# Fitting a nanobody to the charged helices of YlqD

How does a binder grip a surface where charged and oily side chains sit side by side? On this helical site of YlqD, a protein from Bacillaceae, glutamates and lysines are interspersed with leucines, isoleucines and a phenylalanine. A binder must cover nonpolar surface while leaving nearby charges access to water or a partner.

Target sequence: MNIIKKVTVKKIVTDDSKAQLSEEYQLKIFKLEQECEQLKFEQKKLEQRSASKKADIAVKFKKEITNRKDHIKWYTYKLEQLEILPIGSEMNDGEVEALITIEEGMNWDNLTEEKSIIVKDGIITKIT

Starting nanobody (VHH): EVQLVESGGGLVQAGGSLRLSCVASGIISKFSPMAWYRQPPGNERDWVATIVYKRTKYADSVKGRFTVSRDNAKNTLYLQMNSLEPEDTATYYCWDELSEIWGQGTLVTVSS

Modelled complex:
Amino acid sequence: MNIIKKVTVKKIVTDDSKAQLSEEYQLKIFKLEQECEQLKFEQKKLEQRSASKKADIAVKFKKEITNRKDHIKWYTYKLEQLEILPIGSEMNDGEVEALITIEEGMNWDNLTEEKSIIVKDGIITKIT
Amino acid sequence: EVQLVESGGGLVQAGGSLRLSCVASGIISKFSPMAWYRQPPGNERDWVATIVYKRTKYADSVKGRFTVSRDNAKNTLYLQMNSLEPEDTATYYCWDELSEIWGQGTLVTVSS
């Protein structure tokens, strides 16, 4: 039987990876900012067409906008962390899902133990 | 407790230049997205430019004429406005994303 386990991805900070991640995070922030502006525009359009549903429309759009603003804050925080991390440091960069084969007799606590994949300049250097 | 104060607005002839400043009263992260917006008389506030760390983006209407920049040591956001046109007449506002605050605005009037 197979189960799905989430595995943390950690990236080693190098001069190259720091520059690449900084550019990537900045671009994600710009895209999210643009999406917020588009959502505000679409909200106004829908509210003008459907005055009787204005409150429902506002709640839906506020949820979508707040989600993007939360992601903007997240990526901004990642930029701050990246700036101060020394070369050679590990930085959490999300998760992947792994299929794990389970059998009778296995130790359950060992199966649920936290696992990490360590990546340096695109190469997996360690799996814990 | 961060406050944003814009300055540098005024009356300028078409084709002229003006530089706006936005000074923060507290510490703002150099990574916080900051932006300029403008509100023409009788109209809604429109996006002008955004800076995120070292990257900038501009509204099509100002691209090539306006430059946003940031001096983190002075805690100041700038907007250099060149080749000004009468349709650039507006109150210009500074915005900081992380603190979610607006400045009070500075009026720019471009006369023909």
């Amino acid at each position: 039987m197979n189960i799905i386990k989430k595995v943390t991805v950690k990236k080693i900070v190098t001069d190259d990876s720091k520059a690449q991640l900084s550019e990537e995070y900045q671009l994600k922030i710009f895209k999210l900012e643009q999406e917020c502006e588009q959502l505000k525009f679409e909200q106004k359009k829908l509210e003008q067409r459907s005055a009787s549903k204005k409150a429902d429309i506002a709640v839906k759009f506020k949820k979508e906008i707040t989600n993007r603003k939360d992601h903007i804050k997240w990526y901004t925080y990642k930029l701050e962390q990246l700036e101060i991390l020394p070369i050679g440091s590990e930085m959490n960069d999300g998760e992947v899902e792994a299929l794990i084969t389970i059998e009778e007799g296995m130790n359950w606590d060992n199966l649920t133990e936290e696992k990490s994949i360590i990546v340096k300049d695109g190469i997996i250097t360690k799996i814990t | 407790e961060v406050q944003l104060v814009e300055s540098g607005g005024g009356l300028v002839q078409a084709g002229g230049s003006l530089r706006l400043s936005c000074v923060a009263s507290g510490i703002i992260s150099k990574f916080s997205p900051m932006a300029w917006y403008r509100q023409p008389p009788g109209n809604e506030r429109d996006w002008v430019a955004t800076i995120v760390y070292k990257r900038t983006k501009y509204a099509d209407s100002v691209k090539g004429r306006f430059t946003v920049s940031r001096d983190n040591a002075k805690n100041t956001l700038y907007l250099q406005m060149n080749s000004l046109e009468p349709e650039d007449t507006a109150t210009y506002y500074c915005w900081d994303e992380l603190s979610e605050i607006w400045g009070q605005g500075t009026l720019v009037t471009v006369s023909s």

Numbering runs sequentially along each chain and follows no antibody scheme. All structures and binding outcomes here are computed predictions, and none comes from an experiment. Each mutant carries one replacement in the nanobody and is compared with the current lead, initially the starting design.

## 1. I51L

What happens when I51L exchanges one isomer for another in CDR2?

Predicted affinity is about the same, so the starting design remains the lead. Neither side chain makes a lasting contact with the target, which probably explains the indifference.

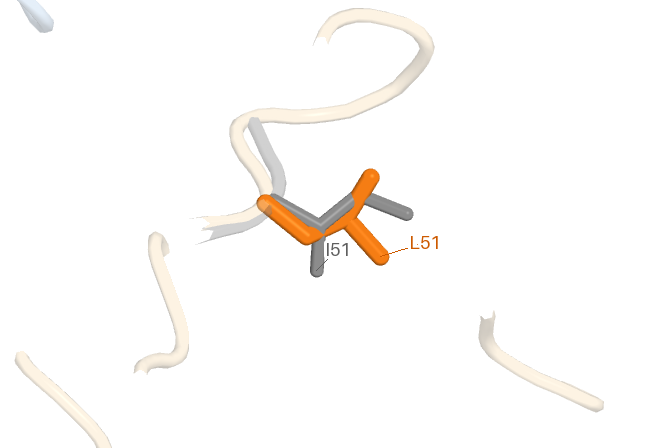
I51L, with no target residue near enough to draw; close-ups show the old side chain in gray, the new in orange and target residues in blue. In every panel, a dashed line is a polar contact in that particular model; some don't hold up in repeat predictions, and the text doesn't count them.

## 2. P33R

How does P33R, which puts arginine into CDR1, fare?

It scores far below the current lead and is dropped. Proline only grazes target I29, E33, I72 and T76, and the mutant has no reliable modelled placement. A long, charged side chain may not fit this partly nonpolar spot.

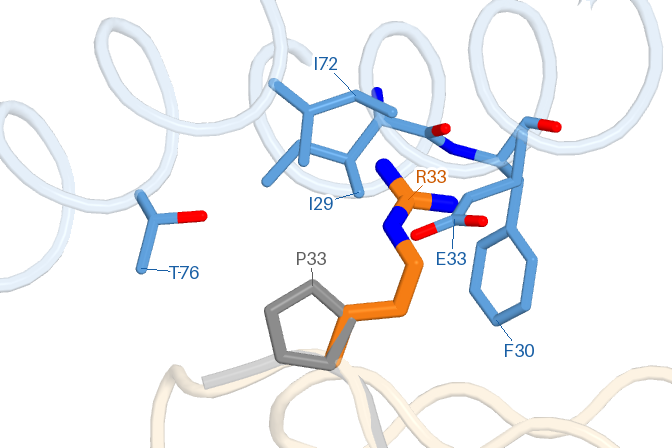
P33R overlaid on the earlier design's pose, with target I29, F30, E33, I72 and T76.

## 3. S29E

What does adding a negative charge to CDR1 with S29E do?

Predicted affinity holds steady, and the lead stands. Serine's hydrogen bond to target E80 gives way to a close pairing of like charges. New contacts elsewhere, including a salt bridge from binder E100 to target K69, may offset any repulsion.

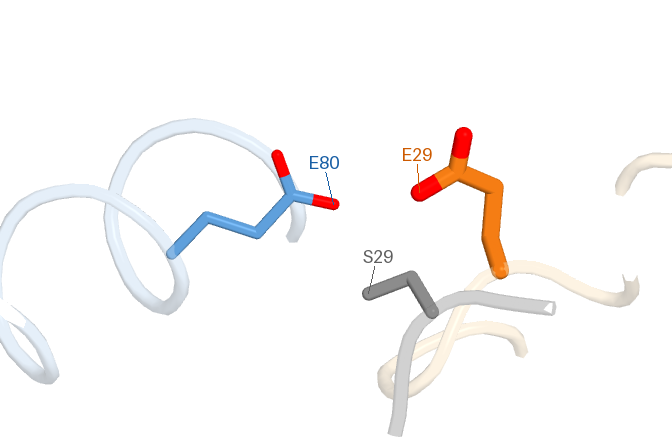
S29E beside target E80.

## 4. S29K

And the opposite charge, S29K?

This mutant also scores level with the current lead and is not kept. Lysine lies against target T76 and E80 and forms a salt bridge with the latter, while binder F31 loses its E80 contact. With either charge tolerated, position 29 seems to matter little.

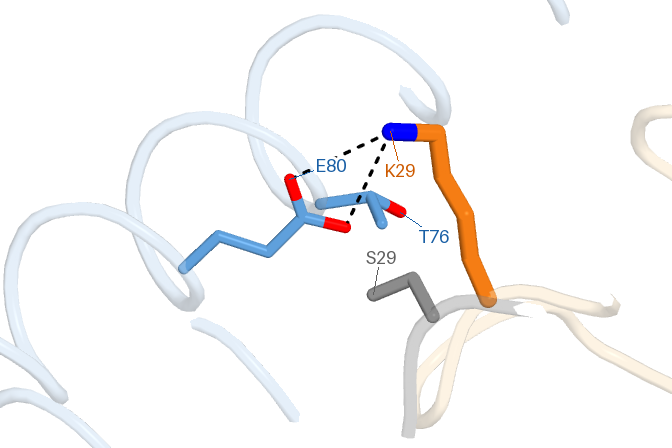
S29K with target T76 and E80.

## 5. F31P

What follows from placing proline in CDR1 with F31P?

Predicted affinity falls sharply, and phenylalanine stays. Its ring rests on target L79, E80 and E83, whereas the mutant cannot be placed with confidence. Proline offers less reach and restricts the backbone, so it may distort the loop.

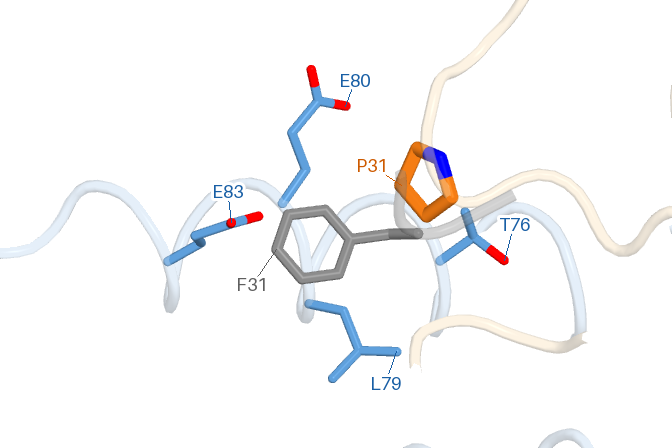
F31P with target T76, L79, E80 and E83.

## 6. E100Q

How does E100Q, turning an acid into an amide in CDR3, compare?

It is expected to hurt greatly and is discarded. Glutamate forms a salt bridge with target K73, and the mutant yields no dependable pose. Glutamine is nearly the same shape, which points to the lost charge as the cause.

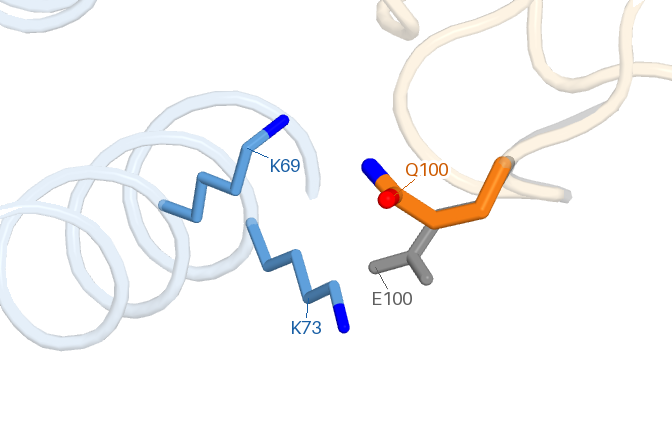
E100Q overlaid on the earlier design's pose, with target K69 and K73.

## 7. F31V

What is the effect of shrinking a CDR1 side chain with F31V?

Predicted affinity hardly moves, so the lead is unchanged. Valine still touches target L79 and E80, though it no longer reaches E83. An aromatic ring appears to be optional here.

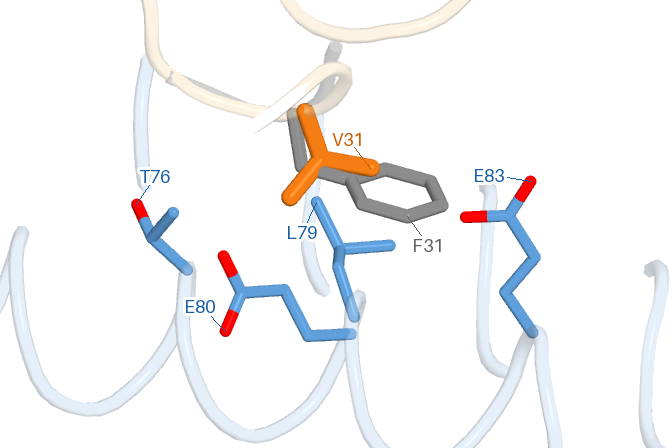
F31V with target T76, L79, E80 and E83.

## 8. K54S

How does K54S, a change to a small polar residue in CDR2, fare?

It is expected to enhance affinity and becomes the current lead. Residue 54's backbone hydrogen bond to target Q26 fades to a glancing touch. Elsewhere, binder P33 meets target I29, binder W47 meets target E37, and binder D46 forms a salt bridge with target K44. The benefit may therefore come from how the whole nanobody settles.

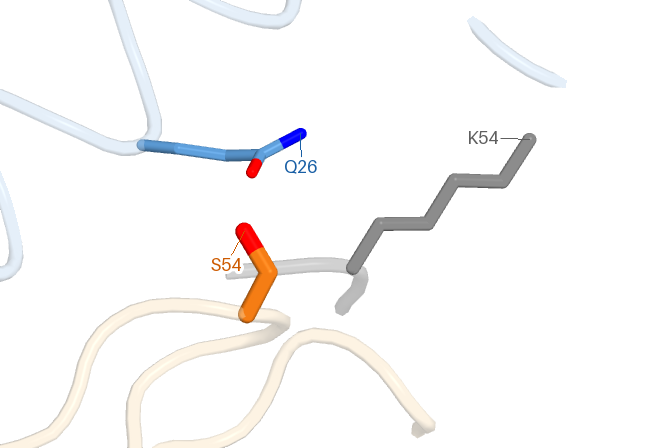
K54S beside target Q26.

## 9. F31I

What does isoleucine do in CDR1, as F31I?

The mutant scores below the current lead and is set aside. Isoleucine contacts target T76, L79 and E80, but binder P33 loses touch with target I29 and I72. That shift may be the cost. Branching near the backbone cannot be the whole reason, since valine shares it and is tolerated in the earlier lead.

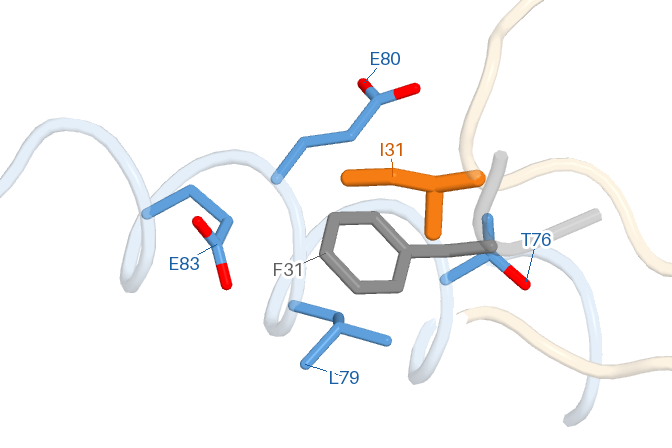
F31I with target T76, L79, E80 and E83.

## 10. L98M

What happens when L98M brings methionine into CDR3?

Predicted affinity rises, and this mutant takes the lead, with K54S retained. Both side chains lie against target K73, T76 and Y77, so the contacts do not explain the gain. The flexible, unbranched methionine may simply follow that surface more closely.

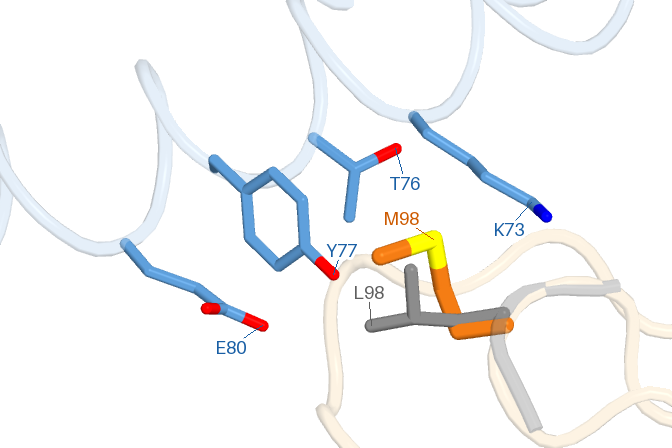
L98M with target K73, T76, Y77 and E80.

## 11. F31L

How does leucine compare in CDR1, as F31L?

No real change in affinity is expected, and the lead keeps phenylalanine. Like valine, leucine covers target L79 and E80 but misses E83. Binder Y37 gains a hydrogen bond to target K40 while binder P33 leaves target I72, changes that may balance out.

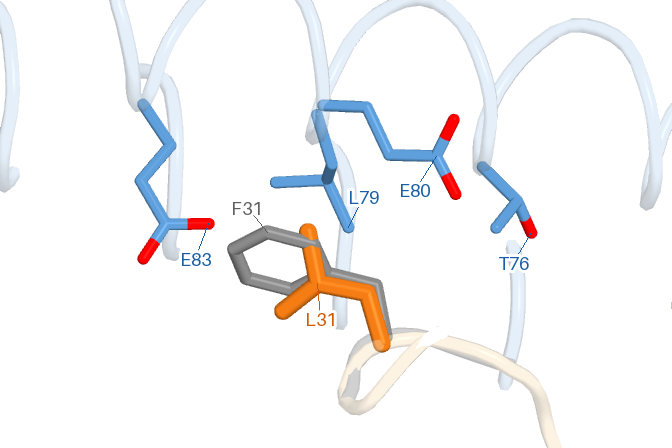
F31L with target T76, L79, E80 and E83.

## 12. E97L

What comes of making a CDR3 residue nonpolar with E97L?

It is expected to reduce affinity and is not adopted. Glutamate sits near the like-charged target E33 but forms a salt bridge with target K69. Leucine gives up both interactions and rests on target I72 and K73, which apparently does not make up for the glutamate.

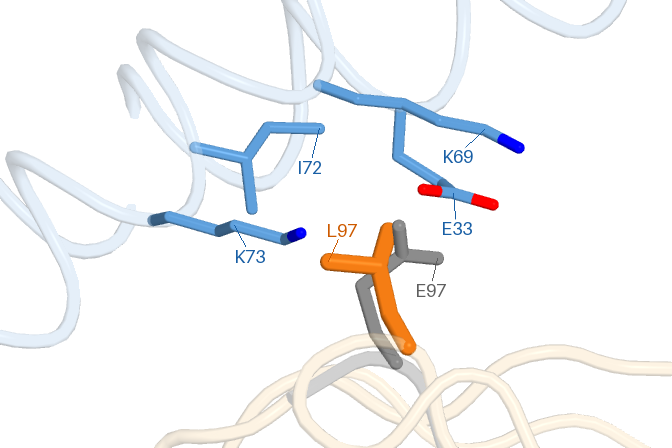
E97L with target E33, K69, I72 and K73.

## 13. E97D

What about E97D, which shortens the same side chain but keeps its charge?

Predicted affinity falls, so glutamate stays. Aspartate retains both the salt bridge to target K69 and the closeness to target E33, leaving no obvious explanation in the contacts. Taken with E97L, this suggests that length matters as well as charge.

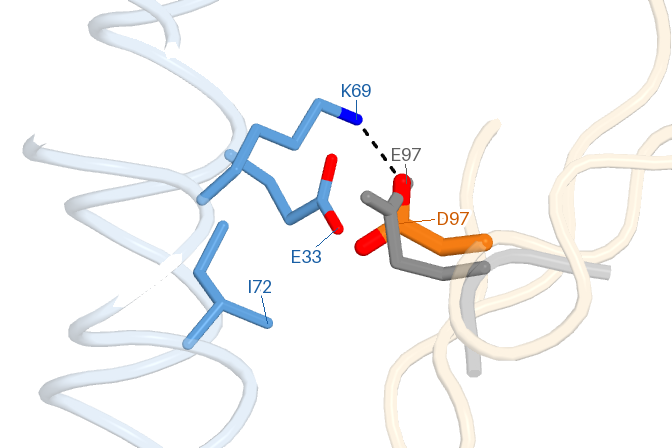
E97D with target E33, K69 and I72.

## 14. E100W

How does a large aromatic residue fare in CDR3, as E100W?

The mutant scores far below the current lead and is rejected. Tryptophan leans on target K69, and the salt bridge to target K73 disappears. CDR2 gains contacts, while binder P33 loses target E33 and I72. As with glutamine, the missing negative charge is the likely problem.

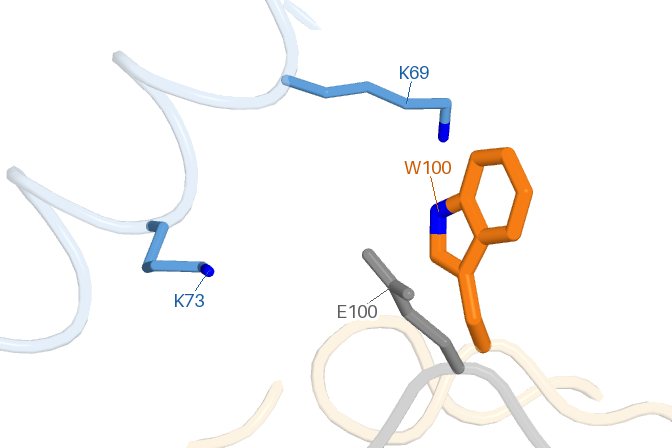
E100W with target K69 and K73.

## 15. S32L

What does enlarging a CDR1 residue with S32L do?

It is expected to hurt substantially, and serine stays. Leucine presses on target T76, which serine only brushes, but binder M98 loses that same threonine. Binder E97 trades target K69 for K40 and nears the like-charged target E37, which binder W47 no longer touches. The added bulk seems to push the interface out of register.

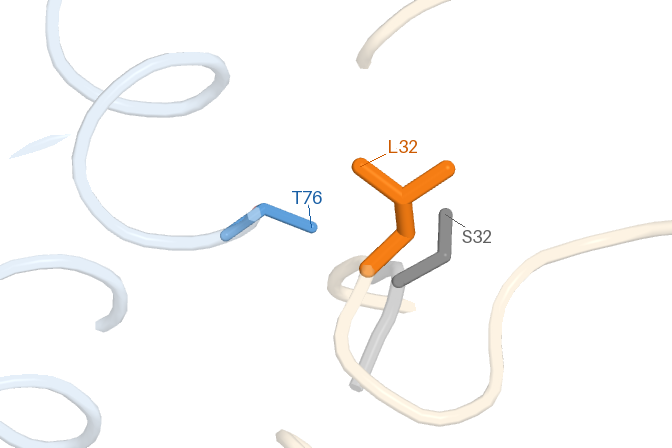
S32L beside target T76.

## 16. V52I

What is the effect of one extra carbon in CDR2, through V52I?

Predicted affinity falls, and the lead keeps valine. Both residues sit on target I29 and F30, so isoleucine finds no new partner, and binder P33 loses contact with target E33. Valine may already fill the available space.

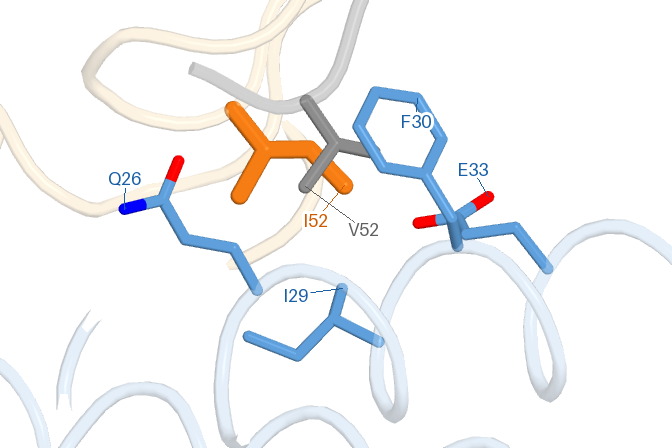
V52I with target Q26, I29, F30 and E33.

## 17. K57M

How does K57M, which removes a charge from CDR2, compare?

It scores above the current lead and replaces it. Lysine rests only on target F30, whereas methionine also spans target E33, Q34 and E37. An uncharged chain can plausibly cover the ring and the neighboring carbon stems without the cost of shielding a charge from water. Among other shifts, binder T50 meets target E33, and binder Y37 moves its hydrogen bond from target E37 to K40.

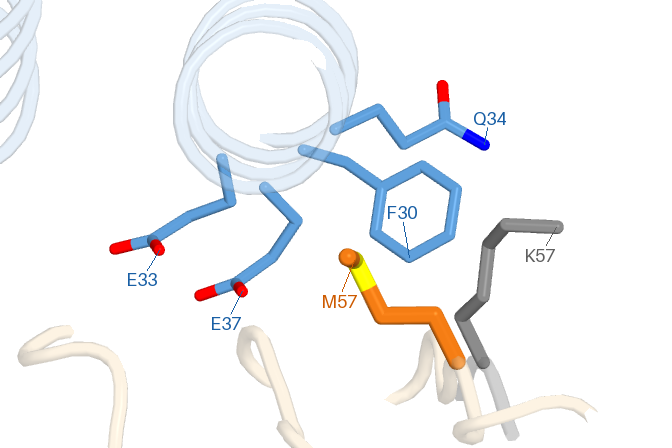
K57M with target F30, E33, Q34 and E37.

## What this target wants from a binder

The best design combines K54S, L98M and K57M. It scores far above the starting nanobody, and its interface is predicted with confidence.

Final sequence: EVQLVESGGGLVQAGGSLRLSCVASGIISKFSPMAWYRQPPGNERDWVATIVYSRTMYADSVKGRFTVSRDNAKNTLYLQMNSLEPEDTATYYCWDEMSEIWGQGTLVTVSS

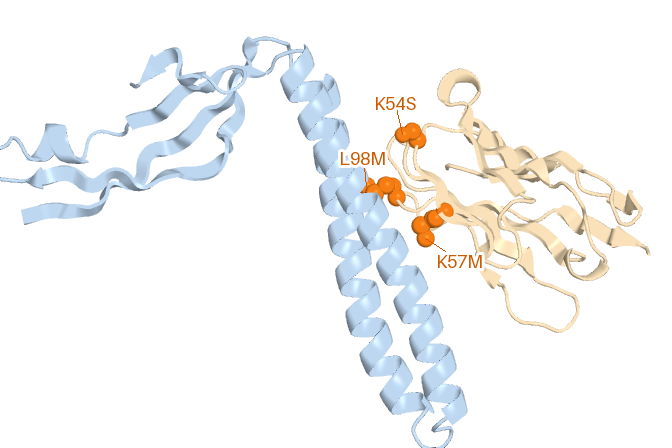
The final complex, with the target in pale blue, the binder in pale orange and side chains that differ from the start as orange spheres.

The predictions favor closely fitted nonpolar side chains supported by specific salt bridges. Binder V52 and M57 cover target F30, and binder M98 lies on target K73 and T76, with methionine preferred at both 57 and 98. Binder F31 covers target L79 and E80, where valine or leucine also serves, but isoleucine and proline do not. Serine is favored over lysine at binder position 54.

In CDR3, the predictions favor glutamate at 100, paired with target K73, and at 97, paired with target K69. Binder K30 and R55 form salt bridges with target E83 and E23, and framework Y37 and W47 contact target K40 and E37, though none of these four is tested by replacement.

Binder position 29 accepts either charge, and 51 accepts either isoleucine or leucine. The changes to avoid, by these predictions, are neutralizing E100, neutralizing or shortening E97, and adding bulk at S32, P33 or V52.